# Nanobody design against a Nocardia STAS domain

The target is a STAS domain-containing protein from Nocardia.

Target sequence: MTDFRSTSRVSATGATPTCVIAGEIDIRTVEGFRSTLLGALRSGEPAIVDLTRVTFFGVAGLRALVEARDYAAAQQISMWIIGSHCVERLLVVAGLGDDFGIRR

Starting nanobody, numbered sequentially along the chain: QVQLVESGGGLVQPGGSLRLSCAASGSDISGYTMGWYRQAPGEQRESVASMSSRGITLYADSVKGRFTISRDNAKNTVALQMNSLKPEDTAVYYCHAVLITDDSLSVYWGQGTQVTVSS

Modelled complex:
Amino acid sequence: MTDFRSTSRVSATGATPTCVIAGEIDIRTVEGFRSTLLGALRSGEPAIVDLTRVTFFGVAGLRALVEARDYAAAQQISMWIIGSHCVERLLVVAGLGDDFGIRR
Amino acid sequence: QVQLVESGGGLVQPGGSLRLSCAASGSDISGYTMGWYRQAPGEQRESVASMSSRGITLYADSVKGRFTISRDNAKNTVALQMNSLKPEDTAVYYCHAVLITDDSLSVYWGQGTQVTVSS
């Protein structure tokens, strides 16, 4: 099994950009995950982070996701998550399920 | 092990104000994300407000502009100032603390304090 990810291009008109991430998010891949999240937020436009193809989501990934949420809040950028089961479960366990605007 | 104790709940008329306080013991909360949740009878617990260790705040849409979360790391406390209270704010309010490192997750809840908004 190899880790991989993909990213959707930001639309110039009307559409909320979607950042699609796939594979396993753990201590080995978290720096790439963090960079991808921050990259999706750099335009200052609202962002949807699609994690439905994430198959493993460890505590390092949770930390990176919270850091991205904090950055977005500080910049007044809206960020929403489309979660996978493993991502949503970890958010609920942490008591953070409401903090990311999770869409099902 | 962190223990969280809420105080400041009570009965208040619509339009009134209350200030909730959460005292933490057992660990320094400066690295924690602190939050307030509430649960009304027959409903699921919902997030009200949170503040990261770096001071970033988030609020539920239903309370924005009326509620303010604050923390005092020197006193190891977090507070929720609730203004312009409405009957729909009636709930048990819980203090919440979470610490996330690269390899661990620590989550703590208080026992809750009742807020009742009624004429």

Every structure here, and every gain, loss or tie in binding, is a computational estimate rather than a measurement.

## 1. Positions 58 and 103

The first mutant changes the binder in two places: L to H at position 58, in CDR2, and D to T at position 103, in CDR3. L58 rests against target R69 and D99, while D103 only grazes target V59.

This mutant's predicted binding is stronger than that of the starting sequence, and it becomes the working design, with both substitutions kept. H58 still lies against R69 and adds hydrogen bonds to target R69 and D70. T103 remains peripheral, and binder D102 gains contact with target A60. Histidine plausibly suits this charged patch better than leucine, though neither substitution is tested alone.

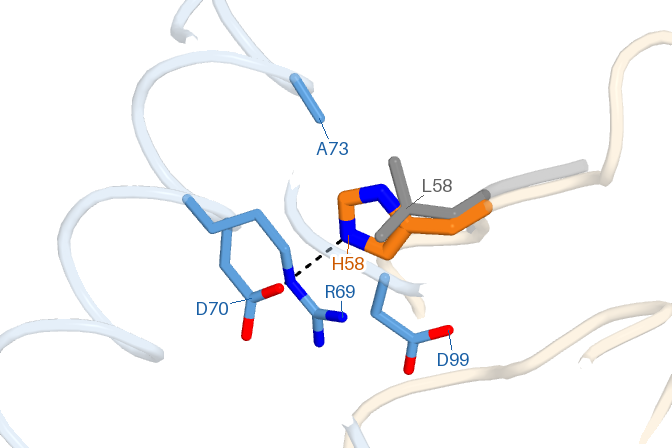
L to H at position 58, with the old side chain gray, the new one orange, and target R69, D70, A73 and D99 blue. These views use one predicted model apiece and draw its polar contacts as dashes; a bond that most other predictions lack is treated as absent in the text.

## 2. Position 56

Next comes I to V at position 56, in CDR2, where the isoleucine leans on D70 in a target helix.

The mutant is predicted to bind about as well as the working design, which stays unchanged. V56 keeps the D70 contact. Both residues branch at the beta carbon, and isoleucine's extra carbon appears dispensable.

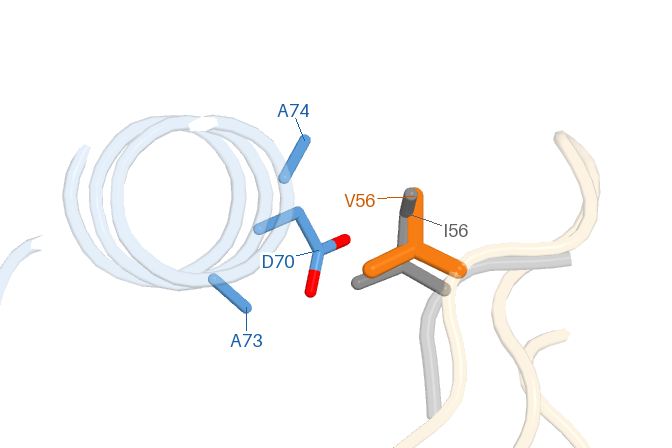
I to V at position 56, beside target D70, A73 and A74.

## 3. Position 56

The substitution is I to L at position 56, again replacing the binder side chain that lies against target D70.

Predicted binding moves sharply downward. L56 still touches D70, so the contacts do not explain the loss. Leucine branches one carbon farther out than isoleucine or valine, which suggests that shape matters here.

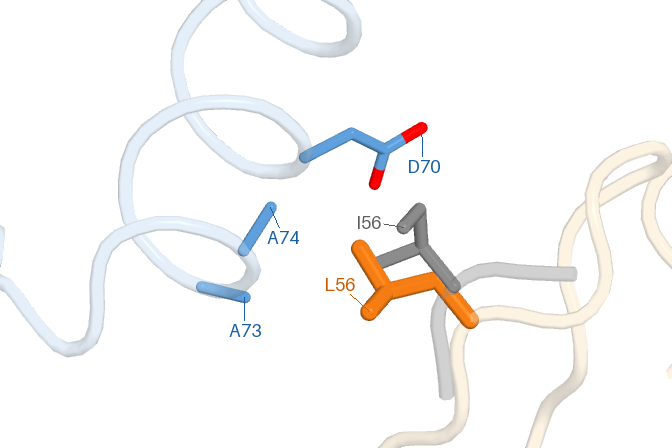
I to L at position 56, beside target D70, A73 and A74.

## 4. Positions 52 and 105

This mutant combines S to Y at position 52, in CDR2, with L to G at position 105, in CDR3. S52 only brushes target D70, whereas L105 nestles against target L62 and A94.

In predicted binding, the mutant falls far short of the working design, and the model cannot place it reliably on the target. Tyrosine may crowd the interface, or glycine may remove an anchor, but this pair cannot separate the two.

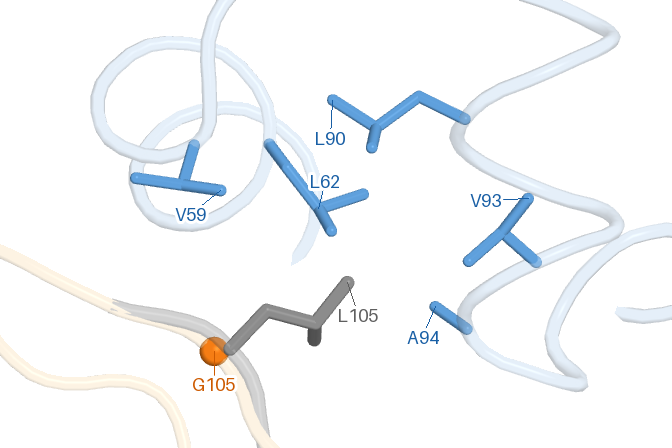
L to G at position 105, overlaid on the working design's pose near target V59, L62, L90, V93 and A94.

## 5. Position 105

Now L to G at position 105 is made alone, removing the side chain that meets target L62 and A94.

The substitution greatly weakens predicted affinity, again leaving no dependable pose. It is therefore enough to account for the previous loss. Glycine probably leaves a hydrophobic patch uncovered, and it may also loosen CDR3.

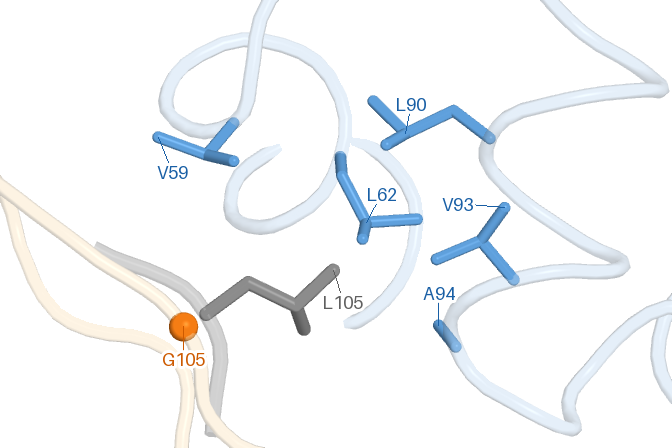
L to G at position 105 as a single substitution, overlaid on the working design's pose near target L62 and A94.

## 6. Positions 56 and 104

Here I to L at position 56 accompanies S to I at position 104, in CDR3. I56 contacts target D70, and S104 skims target V59.

With both introduced, the nanobody becomes a weaker binder in the prediction. L56 retains D70, I104 remains marginal, and binder L105 picks up V59. Leucine at 56 is the likely liability, given mutant 3. The added V59 contact might explain why this loss is smaller.

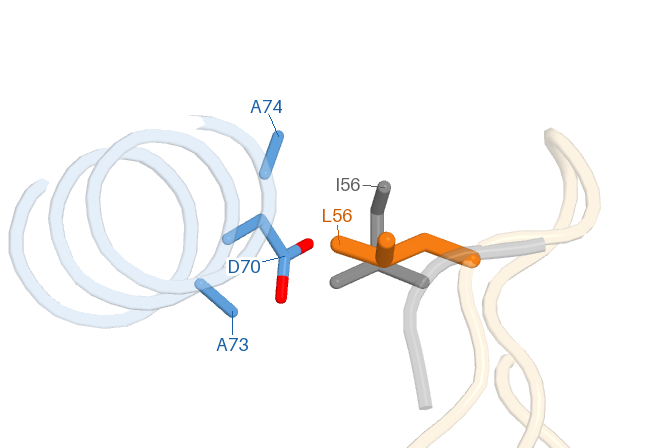
I to L at position 56 in the double mutant, near target D70, A73 and A74.

## 7. Positions 50 and 58

Two CDR2 substitutions come together: S to D at position 50 and H to D at position 58. S50 lightly touches target R69 and D99, while H58 hydrogen-bonds to target R69 and D70.

Computed binding is far weaker than that of the working design. D50 forms a salt bridge with R69, but both new aspartates sit near D99, and the histidine's hydrogen bonds are gone. Binder S47, D102 and L105 also lose contacts with target D99, A60 and L62, respectively. Repulsion and lost contacts probably outweigh the salt bridge.

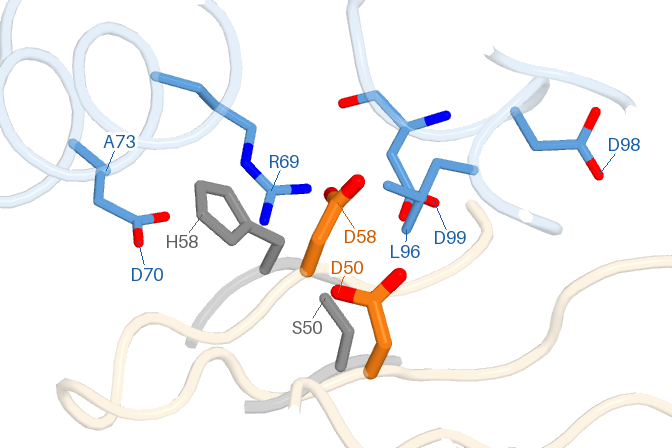
S to D at position 50 and H to D at position 58, among target R69, D70, D98 and D99.

## 8. Position 100

The substitution is I to V at position 100, in CDR3. I100 lies against L62 and R63 on a target helix.

The mutant is expected to bind less avidly than the working design. V100 keeps both partners, and binder S52 gains a hydrogen bond to target D70. However, binder D102 loses target A60 and binder L105 loses target L62. The shorter side chain may change how the whole loop sits.

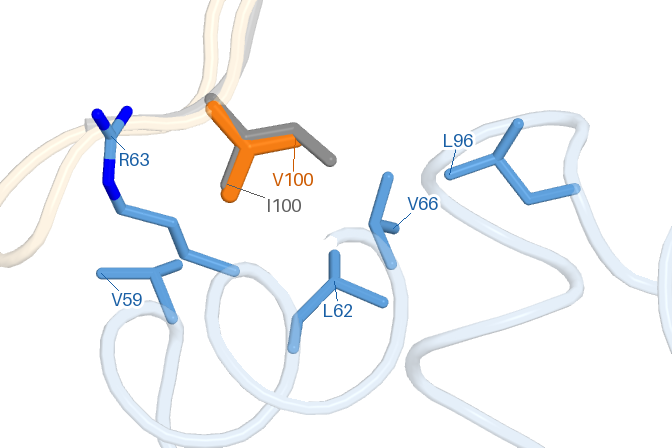
I to V at position 100, near target L62, R63 and V66.

## 9. Position 58

This mutant makes H to Y at position 58, where histidine rests on target R69 and hydrogen-bonds to both R69 and D70.

Predicted binding shows no clear movement, so histidine stays. Y58 preserves those interactions and also reaches target A73, while binder D102 loses target A60. Either polar aromatic ring seems able to serve this site.

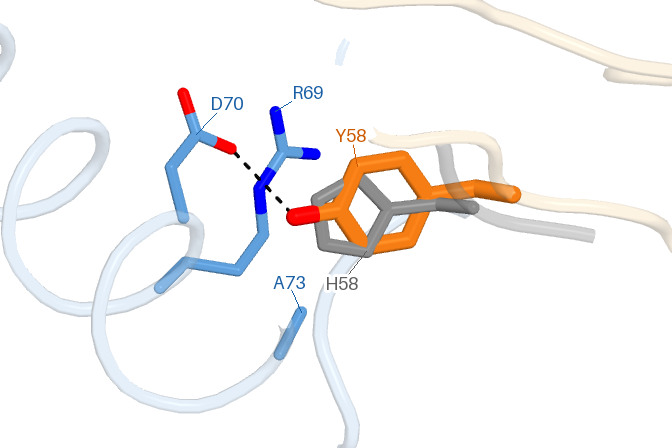
H to Y at position 58, beside target R69, D70 and A73.

## 10. Position 104

Next is S to R at position 104, whose serine makes only glancing contact with target V59.

The mutant's modelled binding parallels that of the working design, and serine is retained. R104 hardly engages V59 either, although binder L105 now touches it. This position probably lies far enough out to accommodate a long, charged side chain.

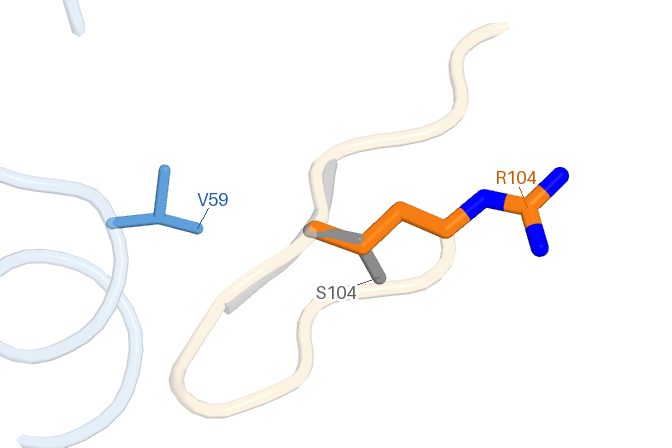
S to R at position 104, near target V59.

## 11. Positions 50 and 56

Here S to K at position 50 joins I to L at position 56. S50 sits at the fringe of target R69 and D99, and I56 rests on target D70.

The pair greatly weakens predicted affinity. K50 forms a salt bridge with D99, hydrogen-bonds to the target's G95 backbone and touches target L96. L56 contacts D70 and target A73. Meanwhile, binder S47 and H58 lose hydrogen bonds to D99 and D70, respectively, and binder D102 loses target A60. Since L56 alone causes a large drop, lysine's own effect is unresolved, but its new contacts do not rescue the mutant.

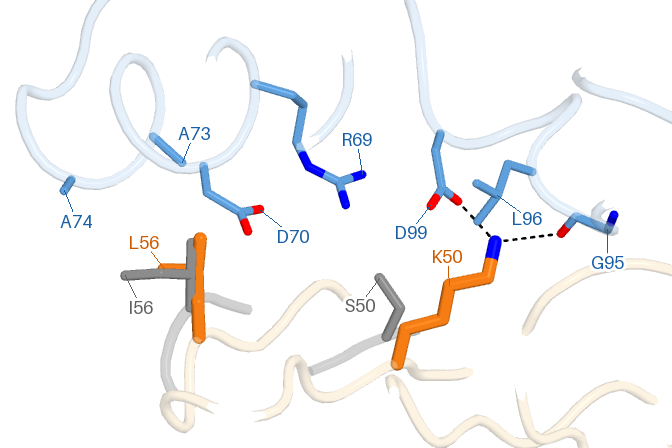
S to K at position 50 and I to L at position 56, with target D70, A73, G95, L96 and D99.

## 12. Positions 56 and 98

This mutant pairs I to V at position 56 with V to A at position 98, in CDR3. I56 contacts target D70, while V98 just reaches target A94 and L96.

With these substitutions, the nanobody is predicted to become a much weaker binder. V56 keeps D70, and A98 grazes only A94. Binder S52 gains a hydrogen bond to D70, while binder S47 stops packing against target D98. Because V56 is neutral alone, suspicion falls on alanine at 98. The original valine may fill space or support CDR3 despite its light contacts.

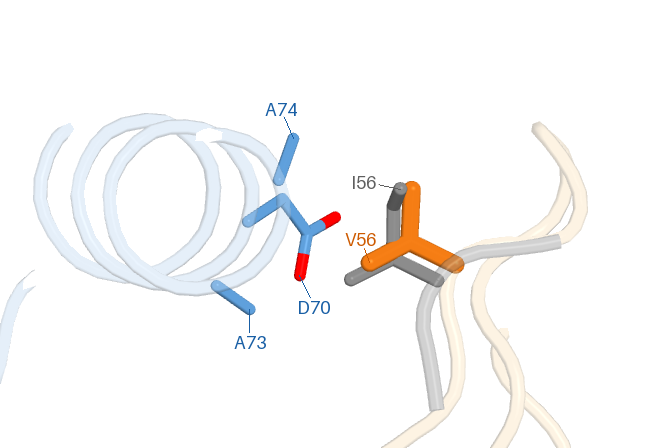
I to V at position 56 in the double mutant, near target D70, A73 and A74.

## 13. Positions 56 and 98

The substitutions are I to K at position 56 and V to W at position 98. The old residues rest on target D70 and skim target A94 and L96, respectively.

Predicted binding is far weaker than that of the working design, and no trustworthy pose emerges. Lysine could in principle pair with D70, but it lacks isoleucine's compact branching, and tryptophan may be too bulky. Either or both could be responsible.

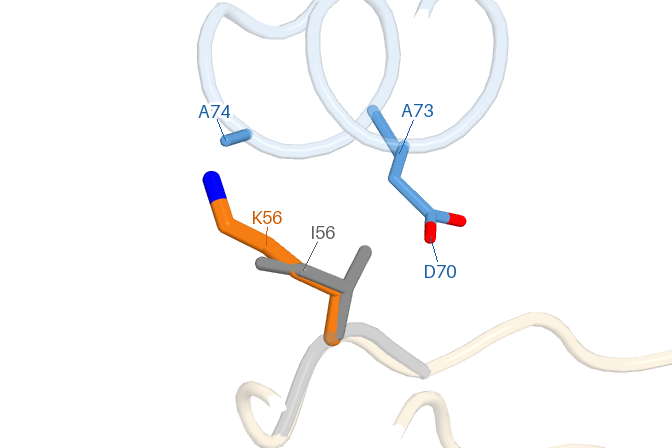
I to K at position 56, overlaid on the working design's pose near target D70, A73 and A74.

## 14. Positions 58 and 104

Here H to D at position 58 comes with S to M at position 104. H58 hydrogen-bonds to target R69 and D70, and S104 brushes target V59.

The mutant is predicted to bind less avidly than the working design. D58 loses both hydrogen bonds and scarcely reaches R69. M104 stays peripheral, while binder L105 gains V59. Since position 104 tolerates arginine, losing the ring at 58 is the likelier cause.

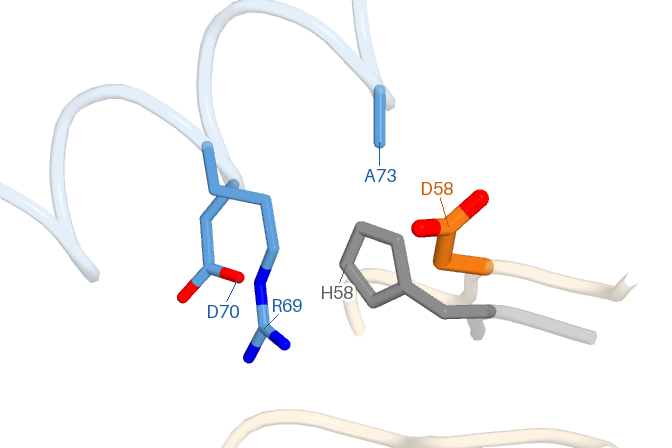
H to D at position 58, beside target R69, D70 and A73.

## 15. Position 33

The substitution is T to R at position 33, in CDR1. The threonine has no consistent contact with the target.

Predicted binding moves upward, and this mutant becomes the working design. R33 forms a salt bridge with target D70, and binder framework residue Y37 gains a hydrogen bond to target D99. Arginine's length and positive charge apparently bring an unused position within reach of an acidic partner.

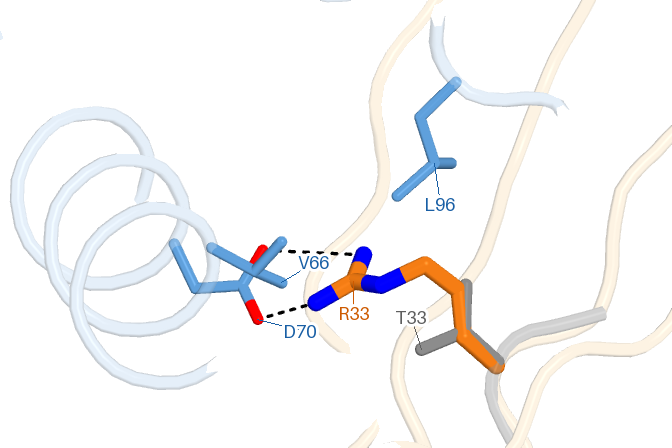
T to R at position 33, near target V66, D70 and L96.

## 16. Positions 33 and 102

This mutant combines R to D at position 33 with D to T at position 102, in CDR3. R33 pairs with target D70. D102 forms a salt bridge with target R63, touches target I27 and A60, and shares a backbone hydrogen bond with A60.

The mutant's computed binding underperforms the working design. D33 finds a salt bridge with target R69 but sits near the like-charged D70, and T102 merely rests against R63. Binder Y37 loses its bond to target D99, and binder W109 loses contact with target G95. Both substitutions remove a charge pairing, so both may contribute.

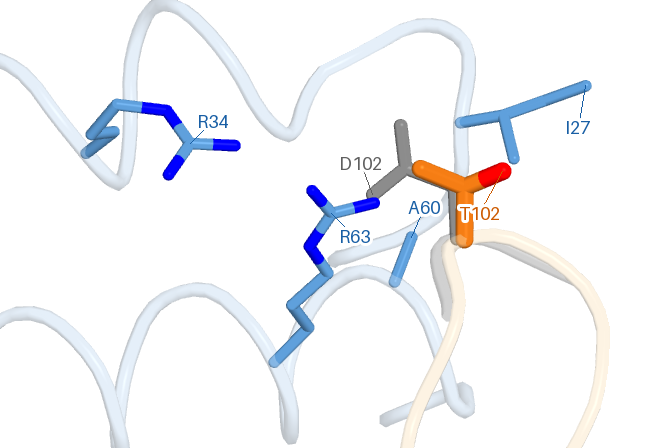
D to T at position 102, with target I27, R34, A60 and R63.

## 17. Positions 100 and 105

Next come I to T at position 100 and L to R at position 105. In the working design, I100 contacts target L62, R63 and V66, and L105 contacts target L62 and A94.

Together they severely weaken predicted affinity, leaving the binder's placement uncertain. Polar and charged groups probably suit this largely hydrophobic surface poorly, though their separate effects are unknown.

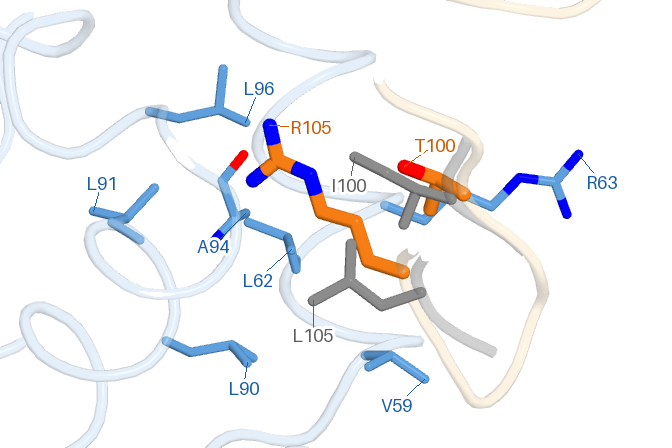
I to T at position 100 and L to R at position 105, overlaid on the working design's pose near target L62, R63 and A94.

## 18. Position 52

The substitution is S to I at position 52, where serine lightly touches target D70.

Once isoleucine is introduced, the nanobody is expected to be a weaker binder. I52 settles against D70, but binder I56 loses that contact and binder W109 loses target G95. The larger side chain seems to displace a neighbor, and it offers the aspartate no polar partner.

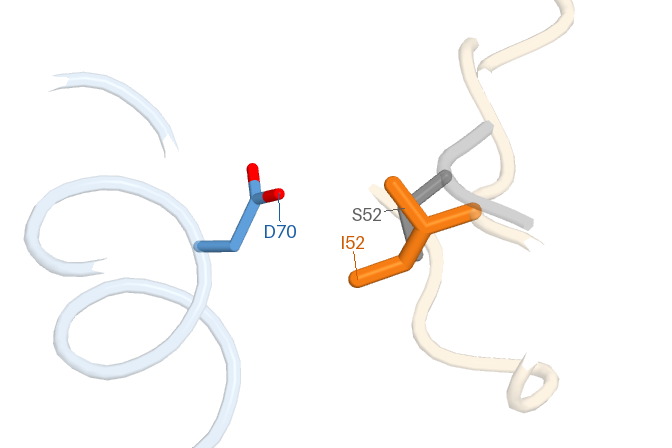
S to I at position 52, beside target D70.

## 19. Position 104

This mutant makes S to Q at position 104, replacing the serine that skims target V59.

Its predicted binding is on par with that of the working design, which is kept. Q104 is just as peripheral, and binder W109 loses target G95 without evident cost. As with arginine, the side chain seems to matter little here.

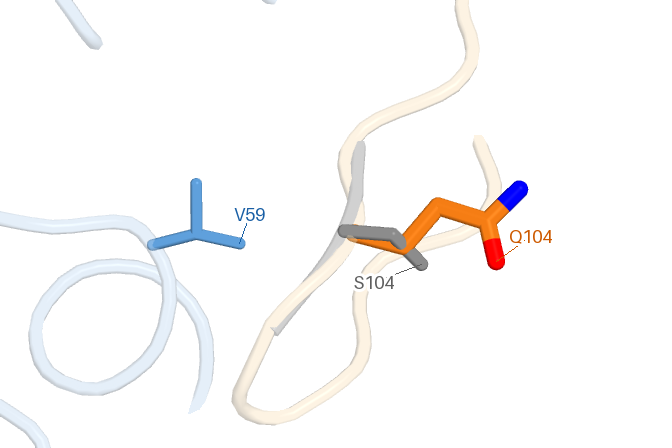
S to Q at position 104, near target V59.

## The resulting design

The best design is mutant 15, which carries T to R at position 33, L to H at position 58 and D to T at position 103. It is predicted to bind far better than the starting nanobody, with a confidently modelled interface.

Final sequence: QVQLVESGGGLVQPGGSLRLSCAASGSDISGYRMGWYRQAPGEQRESVASMSSRGITHYADSVKGRFTISRDNAKNTVALQMNSLKPEDTAVYYCHAVLITDTSLSVYWGQGTQVTVSS

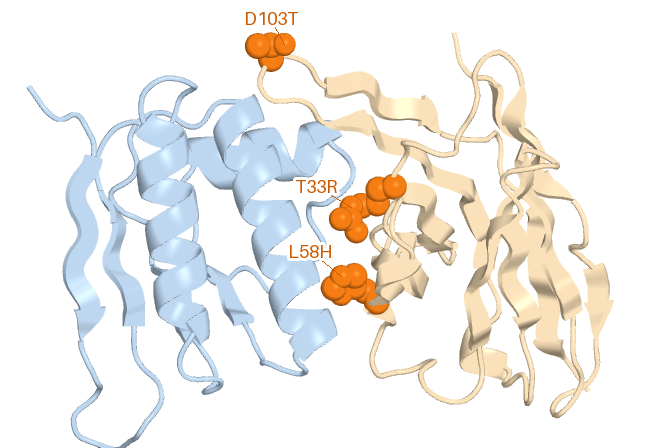
The whole final complex, with the target pale blue, the binder pale orange and the side chains that differ from the start as orange spheres.

## What this target wants

The predictions favor hydrophobic CDR3 side chains against target L62, V66 and A94: isoleucine at 100 and leucine at 105, with valine retained at 98. Beside them, binder D102 supplies a negative partner for target R63. Position 104 accepts varied side chains.

Around target R69 and D70, they favor arginine at binder position 33, a polar aromatic ring at 58, a beta-branched isoleucine or valine at 56, and a small serine at 52. Binder Y37, S47, H96, V107 and W109 meet the target's stretch from A94 to D99, although none is varied here.

The predictions argue against leucine at 56, against shrinking 98, 100 or 105, and against making the hydrophobic anchors polar. They also disfavor added acidic residues near target D70 and D99, even when those residues can reach R69. A new contact appears most useful when it leaves the existing ones in place.